# Changes to an antibody Fv modelled on PqqD

The starting design was an antibody Fv set against a largely helical face of coenzyme PQQ synthesis protein D (PqqD) from Sphingobacteriaceae. All structures were computer models, and the effects on binding were predicted from them rather than measured.

Target sequence: MVNLQSILKRNDANFLASELGNETVIMDINTGDYLGLNEVSTDIWKMLQQPLAANDVVDNLLALYNVSRGECEKQTLAFLNQMLEQHMISISV

Starting design: VH: EVQLQESGAELVRPGTSVKMSCKAAGYNKFFDRIGWVKQRPGHGLEWIGDITPYTGDTNYNEKFKGKATLTADTSSSTAYMQLSSLTSEDSALYYCARAQFPRGFAMDYWGQGTLVTVSA VL: DIVMTQSPASLSASVGETVTITCRASENIGNSLTWYQQKQGKSPQLLVYNANKLEEGVPSRFSGSGSGTQFSLKINSLQPEDFGSYYCQHRYDDSWTFGTGTKLEIK

Modelled complex:
């Protein structure tokens, strides 16, 4: 489970990303499945080009968007846990 | 494209409950919320609460805790609001609206409203 | 709880005039302020978010300004379609309080 202290690493070896405007399309190389990332999800994907703590992802989003920290944390963690479940990211030890 | 379609008008008795729906398309399930707003004649707009459809996470105006219950069904893209223990003060037009994370949760798209009339 | 007070409560103006509606927050809300227009019998429509960001498709005669506790919506050269009600709203600390409203009527 991702928590705010988790350091997250993108699984670039198994997923191909293509940007279209402020959105992203990601393909799972092994299944051929596609995932669309909207503006916020694309920002998070780009932030994870290097390993980053979930709390740092939240801090970066709060610099971009005018929302409360509490709300941002809840929604970001929900999204990051979905990415972990889909093997799009991993937790670095 | 975002579309919000609310359920039809309700005529109900005091002391009962009513459940209305808001079918939404074209929103981000993780980062957008569906908000609910009450409007009585002469009373302006009053925020009831909001919900993130995928997680079920809710915020309520303290005034409406115990009165309103927000739920969502992601498989049908539908948010619901139930009002309980209805009184004449609950007679109003009820809107649902999409609140967008990138716009600081400004409500950029609104349903047409569900009219609730509580008749003694 | 943050109280949002709009002034004036009602306003009569002629087509072609410039009007300003104000919204005051009881606490500092930064730029977390939104303006909506509601025409008679219609759903509200978003005009301005984050205090001064004009929503796509909204005419440039509308502008928002302010930060902290004092905010304004300015409408240059009023058109017939601008008459109706205007509401400010904040979303600070997950509270989504609306202002008291301003009714803009044709003189």
């Amino acid at each position: 489970m991702v928590n705010l202290q988790s350091i997250l690493k993108r699984n670039d070896a198994n997923f191909l990303a293509s940007e279209l405007g402020n959105e992203t399309v990601i393909m799972d190389i092994n299944t051929g499945d596609y995932l669309g990332l909207n503006e916020v999800s694309t920002d998070i994907w780009k932030m994870l080009q290097q390993p980053l703590a979930a709390n740092d992802v939240v801090d970066n989003l709060l610099a971009l968007y005018n929302v409360s920290r509490g709300e941002c944390e809840k929604q970001t963690l929900a999204f990051l846990n979905q990415m972990l479940e889909q093997h799009m990211i991993s937790i670095s030890v | 494209e975002v579309q919000l379609q609310e359920s039809g008008a309700e005529l109900v008795r005091p002391g009962t409950s009513v459940k209305m729906s808001c079918k939404a398309a074209g929103y981000n399930k993780f980062f957008d919320r569906i908000g609910w707003v009450k409007q009585r004649p002469g009373h302006g707009l009053e925020w009831i609460g909001d919900i993130t459809p995928y997680t079920g996470d809710t915020n309520y105006n303290e005034k409406f805790k115990g009165k309103a219950t927000l739920t969502a069904d992601t498989s049908s893209s539908t948010a619901y609001m139930q009002l309980s223990s209805l009184t004449s003060e609950d007679s109003a037009l009820y809107y649902c609206a999409r609140a967008q994370f990138p716009r600081g949760f400004a409500m950029d798209y609104w349903g047409q409203g569900t009219l609730v009339t509580v008749s003694a | 709880d943050i109280v949002m007070t709009q002034s004036p409560a009602s306003l009569s103006a002629s087509v072609g005039e410039t009007v300003t509606i104000t919204c005051r927050a009881s606490e500092n809300i930064g730029n977390s302020l939104t303006w909506y227009q509601q025409k008679q019998g219609k759903s509200p429509q978003l005009l301005v978010y984050n205090a001064n960001k004009l929503e796509e498709g909204v005419p440039s005669r509308f502008s928002g300004s302010g930060s902290g506790t004092q905010f304004s919506l300015k409408i240059n050269s009023l058109q017939p379609e601008d008459f109706g009600s205007y509401y400010c709203q904040h979303r600070y600390d997950d509270s989504w309080t609306f202002g008291t409203g301003t009714k803009l009527e044709i003189k």

Numbering is sequential along each chain. Antibody residues are marked VH or VL, and unmarked residues belong to PqqD.

VH Phe30, VH Phe31 and VH Phe101 covered a hydrophobic stretch that included Val40, Ile44, Tyr65, Val67 and Phe79. Alongside, VH Arg33 formed a salt bridge with Glu71, and VH Asp57 with Lys74, while VL supplied hydrogen bonds to Asn66 and Ser68. Each mutant was compared with the parent sequence, meaning the best design up to that point.

## Tyrosine in place of VL Asn50

VL Asn50, in CDR-L2, hydrogen-bonded to Asn66. With tyrosine there, predicted affinity was lower. The ring lay against Asn66 and bonded to its backbone, while a hydrogen bond to Gln75 passed from VH Phe30 to VH Thr52. The compact amide probably suited this polar loop better, and it stayed.

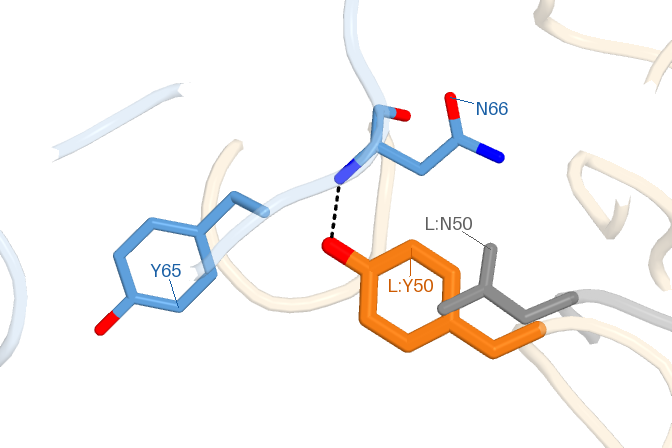
Tyrosine (orange) in place of VL Asn50 (gray), with the target's Tyr65 and Asn66 in blue. Dashes in these pictures mark polar contacts in a single prediction; the description keeps to bonds found in a majority of the models.

## Alanine in place of VH Pro102

In CDR-H3, VH Pro102 rested on Val40 and Tyr65. The alanine mutant was predicted to bind more tightly and became the parent sequence. Alanine touched only Tyr65, but VH Phe101 now reached Gln75, whose hydrogen bond again passed to VH Thr52. A smaller, less constrained residue may have let the neighbouring ring settle.

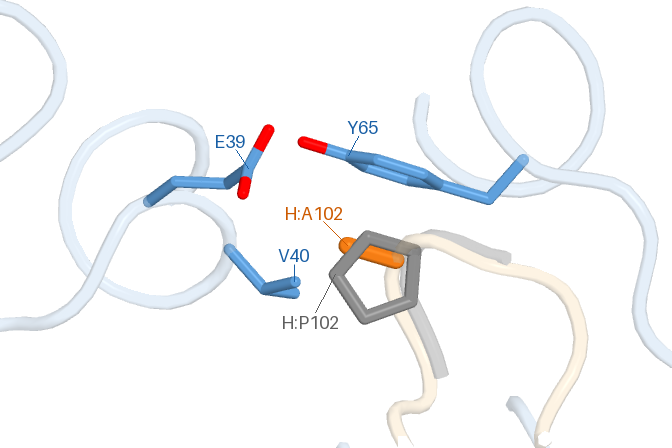
Alanine in place of VH Pro102, with Glu39, Val40 and Tyr65.

## Isoleucine in place of VH Phe101

The ring of VH Phe101 sat among Val40, Tyr65, Val67, Cys72 and Gln75. Isoleucine was predicted to diminish binding sharply and was dropped. The mutant could not be placed reliably on the target, so there were no contacts to interpret. Possibly a short, branched side chain could not fill the space of a broad ring.

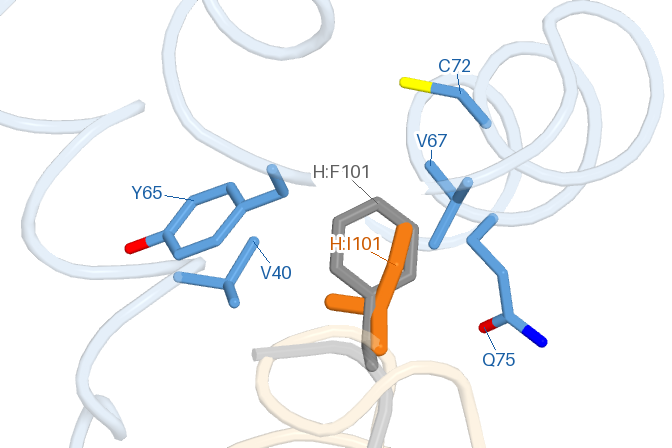
Isoleucine in place of VH Phe101, with Val40, Tyr65, Val67, Cys72 and Gln75.

## Tyrosine in place of VH Phe31

VH Phe31, in CDR-H1, nestled against Val40, Ile44, Gln75, Thr76 and Phe79. Predicted affinity was lower with tyrosine, so phenylalanine remained. The new ring kept those neighbours and gained a hydrogen bond to Thr76, though its backbone bond to Gln75 went. Burying a hydroxyl in mostly nonpolar surroundings probably cost more than the new bond repaid.

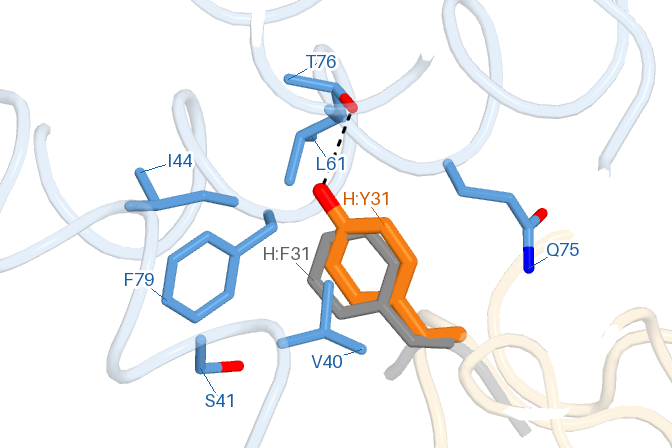
Tyrosine in place of VH Phe31, with Val40, Ile44, Gln75, Thr76 and Phe79.

## Leucine in place of VH Tyr54, threonine in place of VL Asn31

VH Tyr54, in CDR-H2, had no consistent partner by this stage, while VL Asn31, in CDR-L1, hydrogen-bonded to Asn66. Together, leucine and threonine were predicted to boost binding, and both were carried forward. Leucine leaned on Gln82, and threonine preserved the bond to Asn66. The added packing may have helped, but neither change was tried alone.

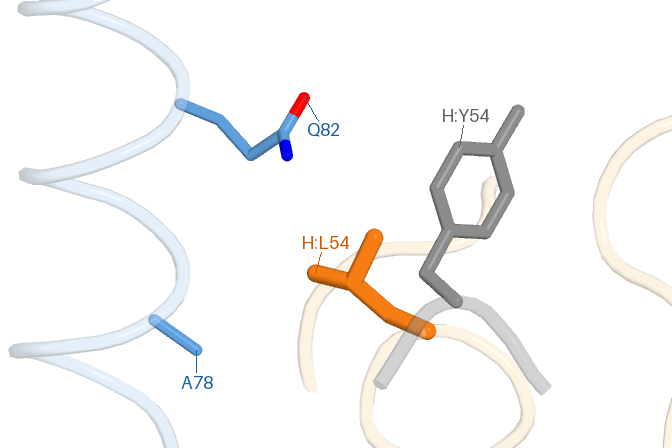
Leucine in place of VH Tyr54, with Ala78 and Gln82.

## Leucine in place of VH Phe101

VH Phe101 still contacted Val40, Tyr65, Val67, Cys72 and Gln75. With leucine there, the Fv was predicted to bind more weakly, and the parent sequence stood. Leucine held on to all but Cys72, suggesting that it matched the site's hydrophobic character but filled it less completely.

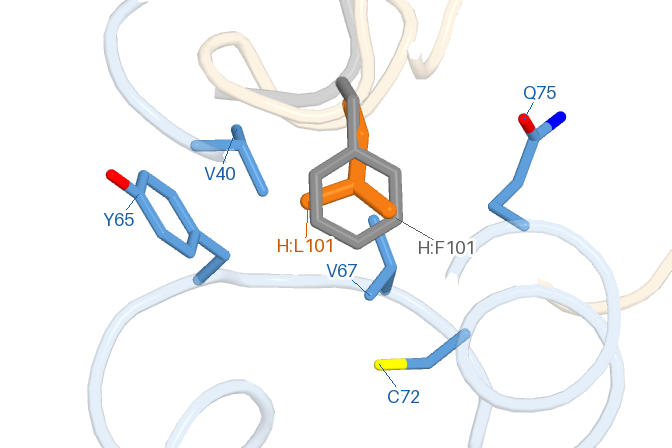
Leucine in place of VH Phe101, with Val40, Tyr65, Val67, Cys72 and Gln75.

## Phenylalanine in place of VL Ser32

VL Ser32, in CDR-L1, only grazed Asn66. Phenylalanine gave a lower predicted affinity and was set aside. It did pack against Asn66 and Val67, but VH Arg33 came near the similarly charged Lys74. The bulk may have disturbed the fit, although the contacts offered no clear explanation.

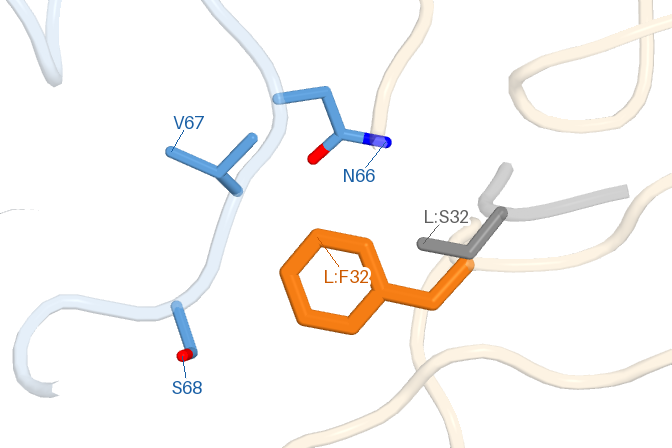
Phenylalanine in place of VL Ser32, with Asn66, Val67 and Ser68.

## Isoleucine in place of VH Phe31, leucine in place of VH Phe101

Both rings touched Val40 and Gln75, with VH Phe31 extending to Ile44 and Phe79, and VH Phe101 to Tyr65 and Val67. The double mutant was predicted to bind more weakly and was not kept. Leucine retained the old ring's partners, but isoleucine merely brushed Gln75 and Phe79. CDR-H1 picked up contacts from Leu35 to Leu37, while VH Thr52 and VL Asn50 lost their hydrogen bonds to the target. Peripheral packing apparently could not make up for these losses.

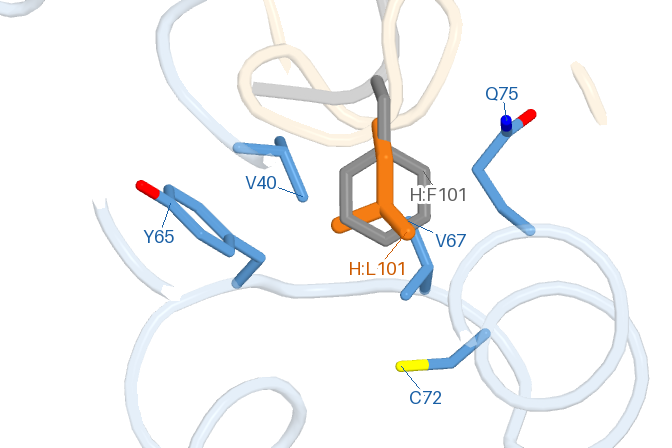
Leucine in place of VH Phe101 in the double mutant, with Val40, Tyr65, Val67, Cys72 and Gln75.

## Glycine in place of VL Ser32

Glycine removed the side chain of VL Ser32, which had lightly touched Asn66. Predicted affinity was essentially unchanged, and serine stayed. Glycine made the same glancing contact, so the hydroxyl seemed to contribute little.

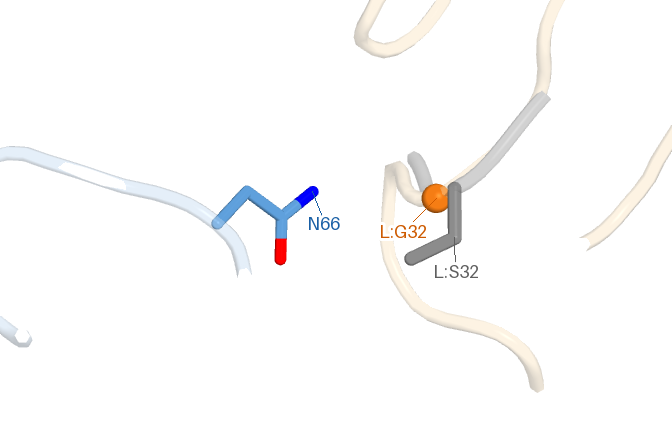
Glycine in place of VL Ser32, with Asn66.

## Threonine in place of VH Phe31

VH Phe31 occupied the pocket lined by Val40, Ile44, Gln75, Thr76 and Phe79. Predicted affinity was far lower with threonine, which was discarded. It gave up all that packing and hydrogen-bonded to Asn38, which lost its bond to the VH Phe30 backbone. A small polar residue presumably left the pocket unfilled.

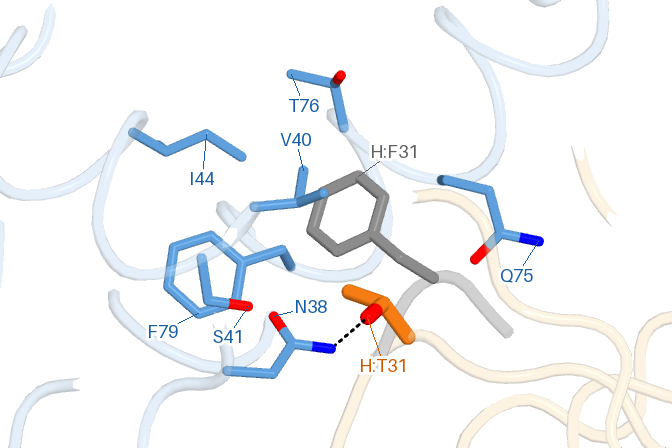
Threonine in place of VH Phe31, with Asn38, Val40, Ile44 and Phe79.

## Leucine in place of VH Arg103

VH Arg103 lay in CDR-H3 but made no lasting contact with PqqD. Leucine left predicted binding about where it was, and arginine was retained. The new side chain found no partner either, which probably explained the indifference to charge here.

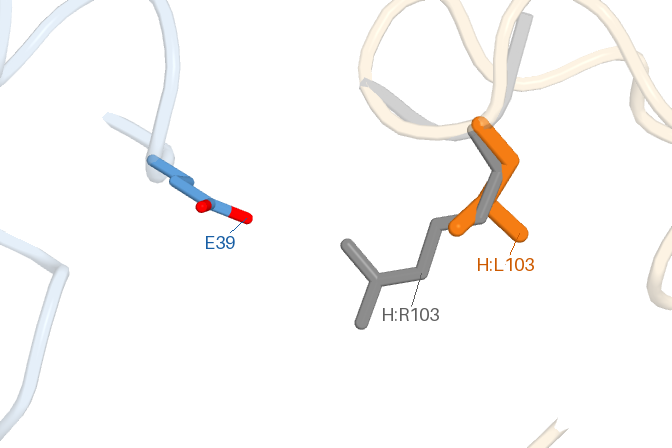
Leucine in place of VH Arg103, with Glu39.

## Phenylalanine in place of VH Ala102

VH Ala102, introduced earlier, sat against Tyr65. The phenylalanine mutant was predicted to bind much more weakly, so alanine stayed. The ring still touched Tyr65, and VL Asp94 drew near the acidic Glu71, but that approach had seemed harmless in the preceding mutant. The contacts did not account for so large a loss, though limited room would fit alanine's advantage over both proline and phenylalanine.

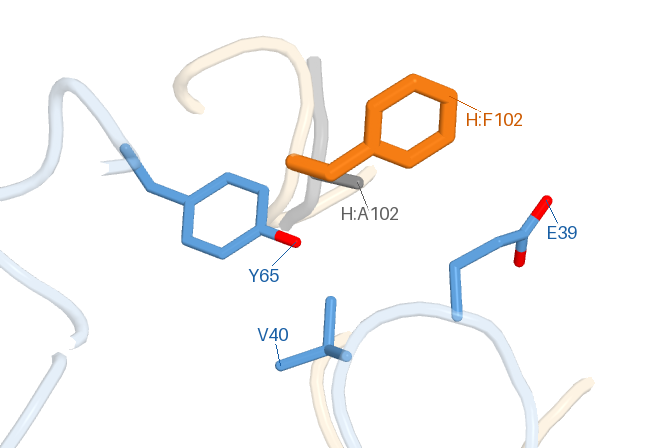
Phenylalanine in place of VH Ala102, with Glu39, Val40 and Tyr65.

## Leucine in place of VH Phe105

Further along CDR-H3, VH Phe105 lay across Val67 and Glu71. Predicted affinity was higher with leucine, which joined the parent sequence. Leucine touched only Glu71, which VH Phe101 now reached too. VH Asp57 no longer crowded Glu71, although VH Arg33 approached Lys74. Trimming this side chain may have let VH Phe101 seat more fully.

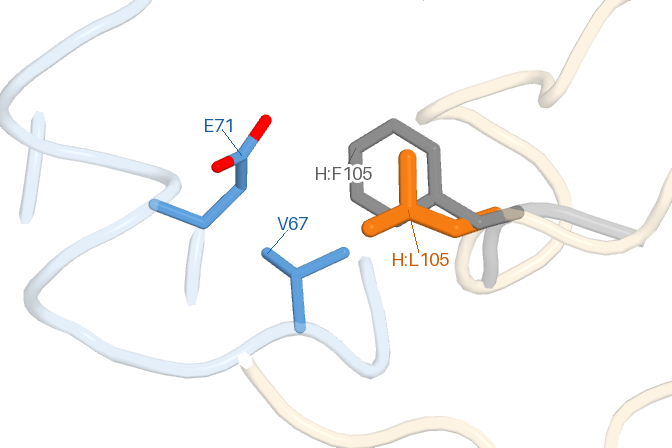
Leucine in place of VH Phe105, with Val67 and Glu71.

## Tyrosine in place of VH Thr52, leucine in place of VH Phe101

VH Thr52, in CDR-H2, hydrogen-bonded to Gln75, while VH Phe101 touched Val40, Tyr65, Val67, Glu71, Cys72 and Gln75. The paired changes were predicted to diminish binding, and neither was adopted. Tyrosine traded the hydrogen bond for packing against Gln75 and Ala78, leucine missed Tyr65 and Cys72, and VH Phe31 slipped off Val40 and Ile44. A looser hydrophobic core was the likely cause. Leucine had already fared poorly alone, leaving tyrosine's own effect uncertain.

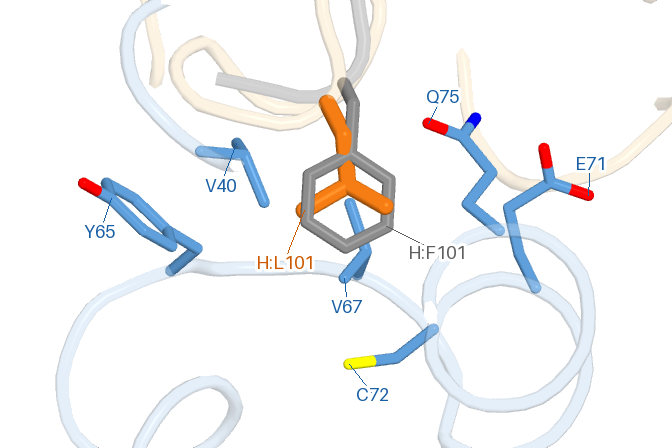
Leucine in place of VH Phe101, with Val40, Tyr65, Val67, Glu71, Cys72 and Gln75.

## Tyrosine in place of VH Phe101, arginine in place of VH Leu105

VH Phe101 filled the site around Val40, Tyr65 and Cys72, and it shared Glu71 with VH Leu105. With tyrosine and arginine, predicted affinity was much lower, and the parent sequence held. The Fv shifted on the target. Tyrosine touched only Val67 and Glu71, hydrogen-bonding to the latter, while arginine found no stable partner and VH Phe31 lost Ile44 and Phe79. Added polarity may have unseated the core, but the blame could not be assigned to either change.

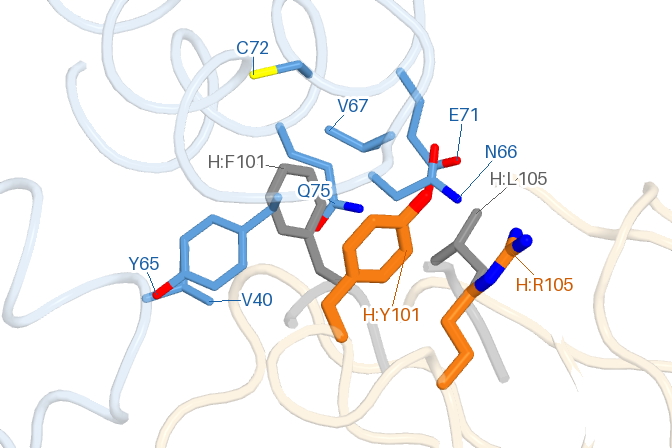
Tyrosine in place of VH Phe101 and arginine in place of VH Leu105, with Val40, Tyr65, Val67, Glu71 and Cys72.

## Histidine in place of VH Phe31

In the parent sequence, VH Phe31 remained against Val40, Ile44, Gln75, Thr76 and Phe79. Histidine was predicted to diminish binding greatly and was rejected. It made only a backbone hydrogen bond to Gln75, and VH Asn28 let go of Gly36 and Asn38. Although aromatic, histidine was probably too small and polar for this pocket.

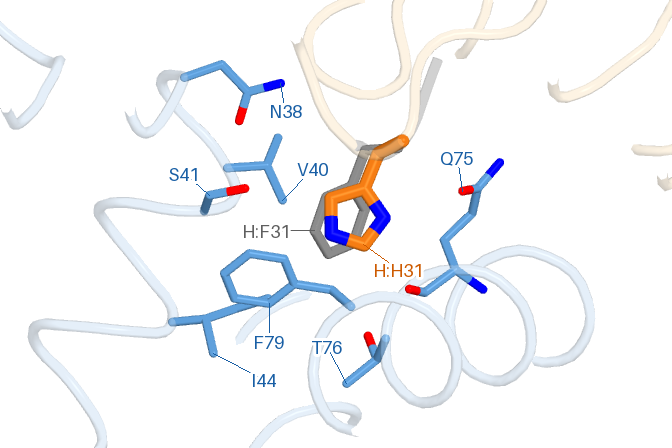
Histidine in place of VH Phe31, with Asn38, Val40, Ile44, Gln75 and Phe79.

## The design with VH Leu54, VH Ala102, VH Leu105 and VL Thr31

The best design overall carried these four changes. Its interface was modelled with confidence, and it was predicted to bind far more tightly than the starting Fv.

Final design: VH: EVQLQESGAELVRPGTSVKMSCKAAGYNKFFDRIGWVKQRPGHGLEWIGDITPLTGDTNYNEKFKGKATLTADTSSSTAYMQLSSLTSEDSALYYCARAQFARGLAMDYWGQGTLVTVSA VL: DIVMTQSPASLSASVGETVTITCRASENIGTSLTWYQQKQGKSPQLLVYNANKLEEGVPSRFSGSGSGTQFSLKINSLQPEDFGSYYCQHRYDDSWTFGTGTKLEIK

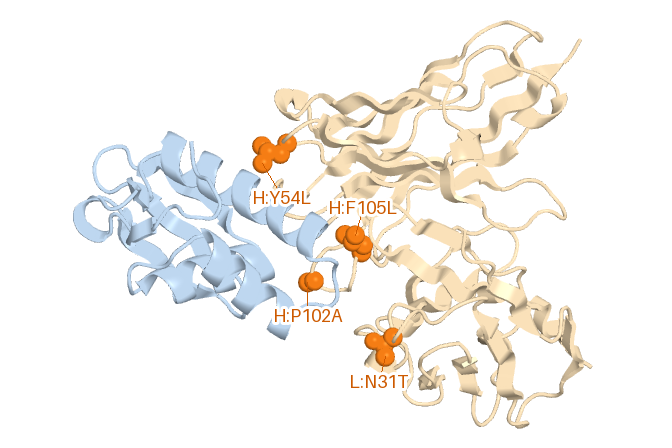
The whole final complex, with PqqD in pale blue, the Fv in pale orange and the changed side chains as orange spheres.

## What PqqD wanted from a binder

The predictions favored phenylalanine at VH 31, against Val40, Ile44 and Phe79, and at VH 101, against Val40, Tyr65, Val67 and Cys72. These rings appeared to carry the interface. Beside them, smaller nonpolar residues were preferred: alanine at VH 102 and leucine at VH 105.

Around that core, the favored design kept the salt bridges of VH Arg33 and VH Asp57, the hydrogen bond from VH Thr52 to Gln75, and compact polar VL residues facing Asn66. VH Leu54 and VL Thr31 were favored as a pair, while VH 103 took arginine or leucine about equally.

The predictions argued against bulky rings at VH 102, VL 32 and VL 50. Above all, they argued against exchanging either central phenylalanine for an aliphatic or more polar side chain, even one that offered a new hydrogen bond.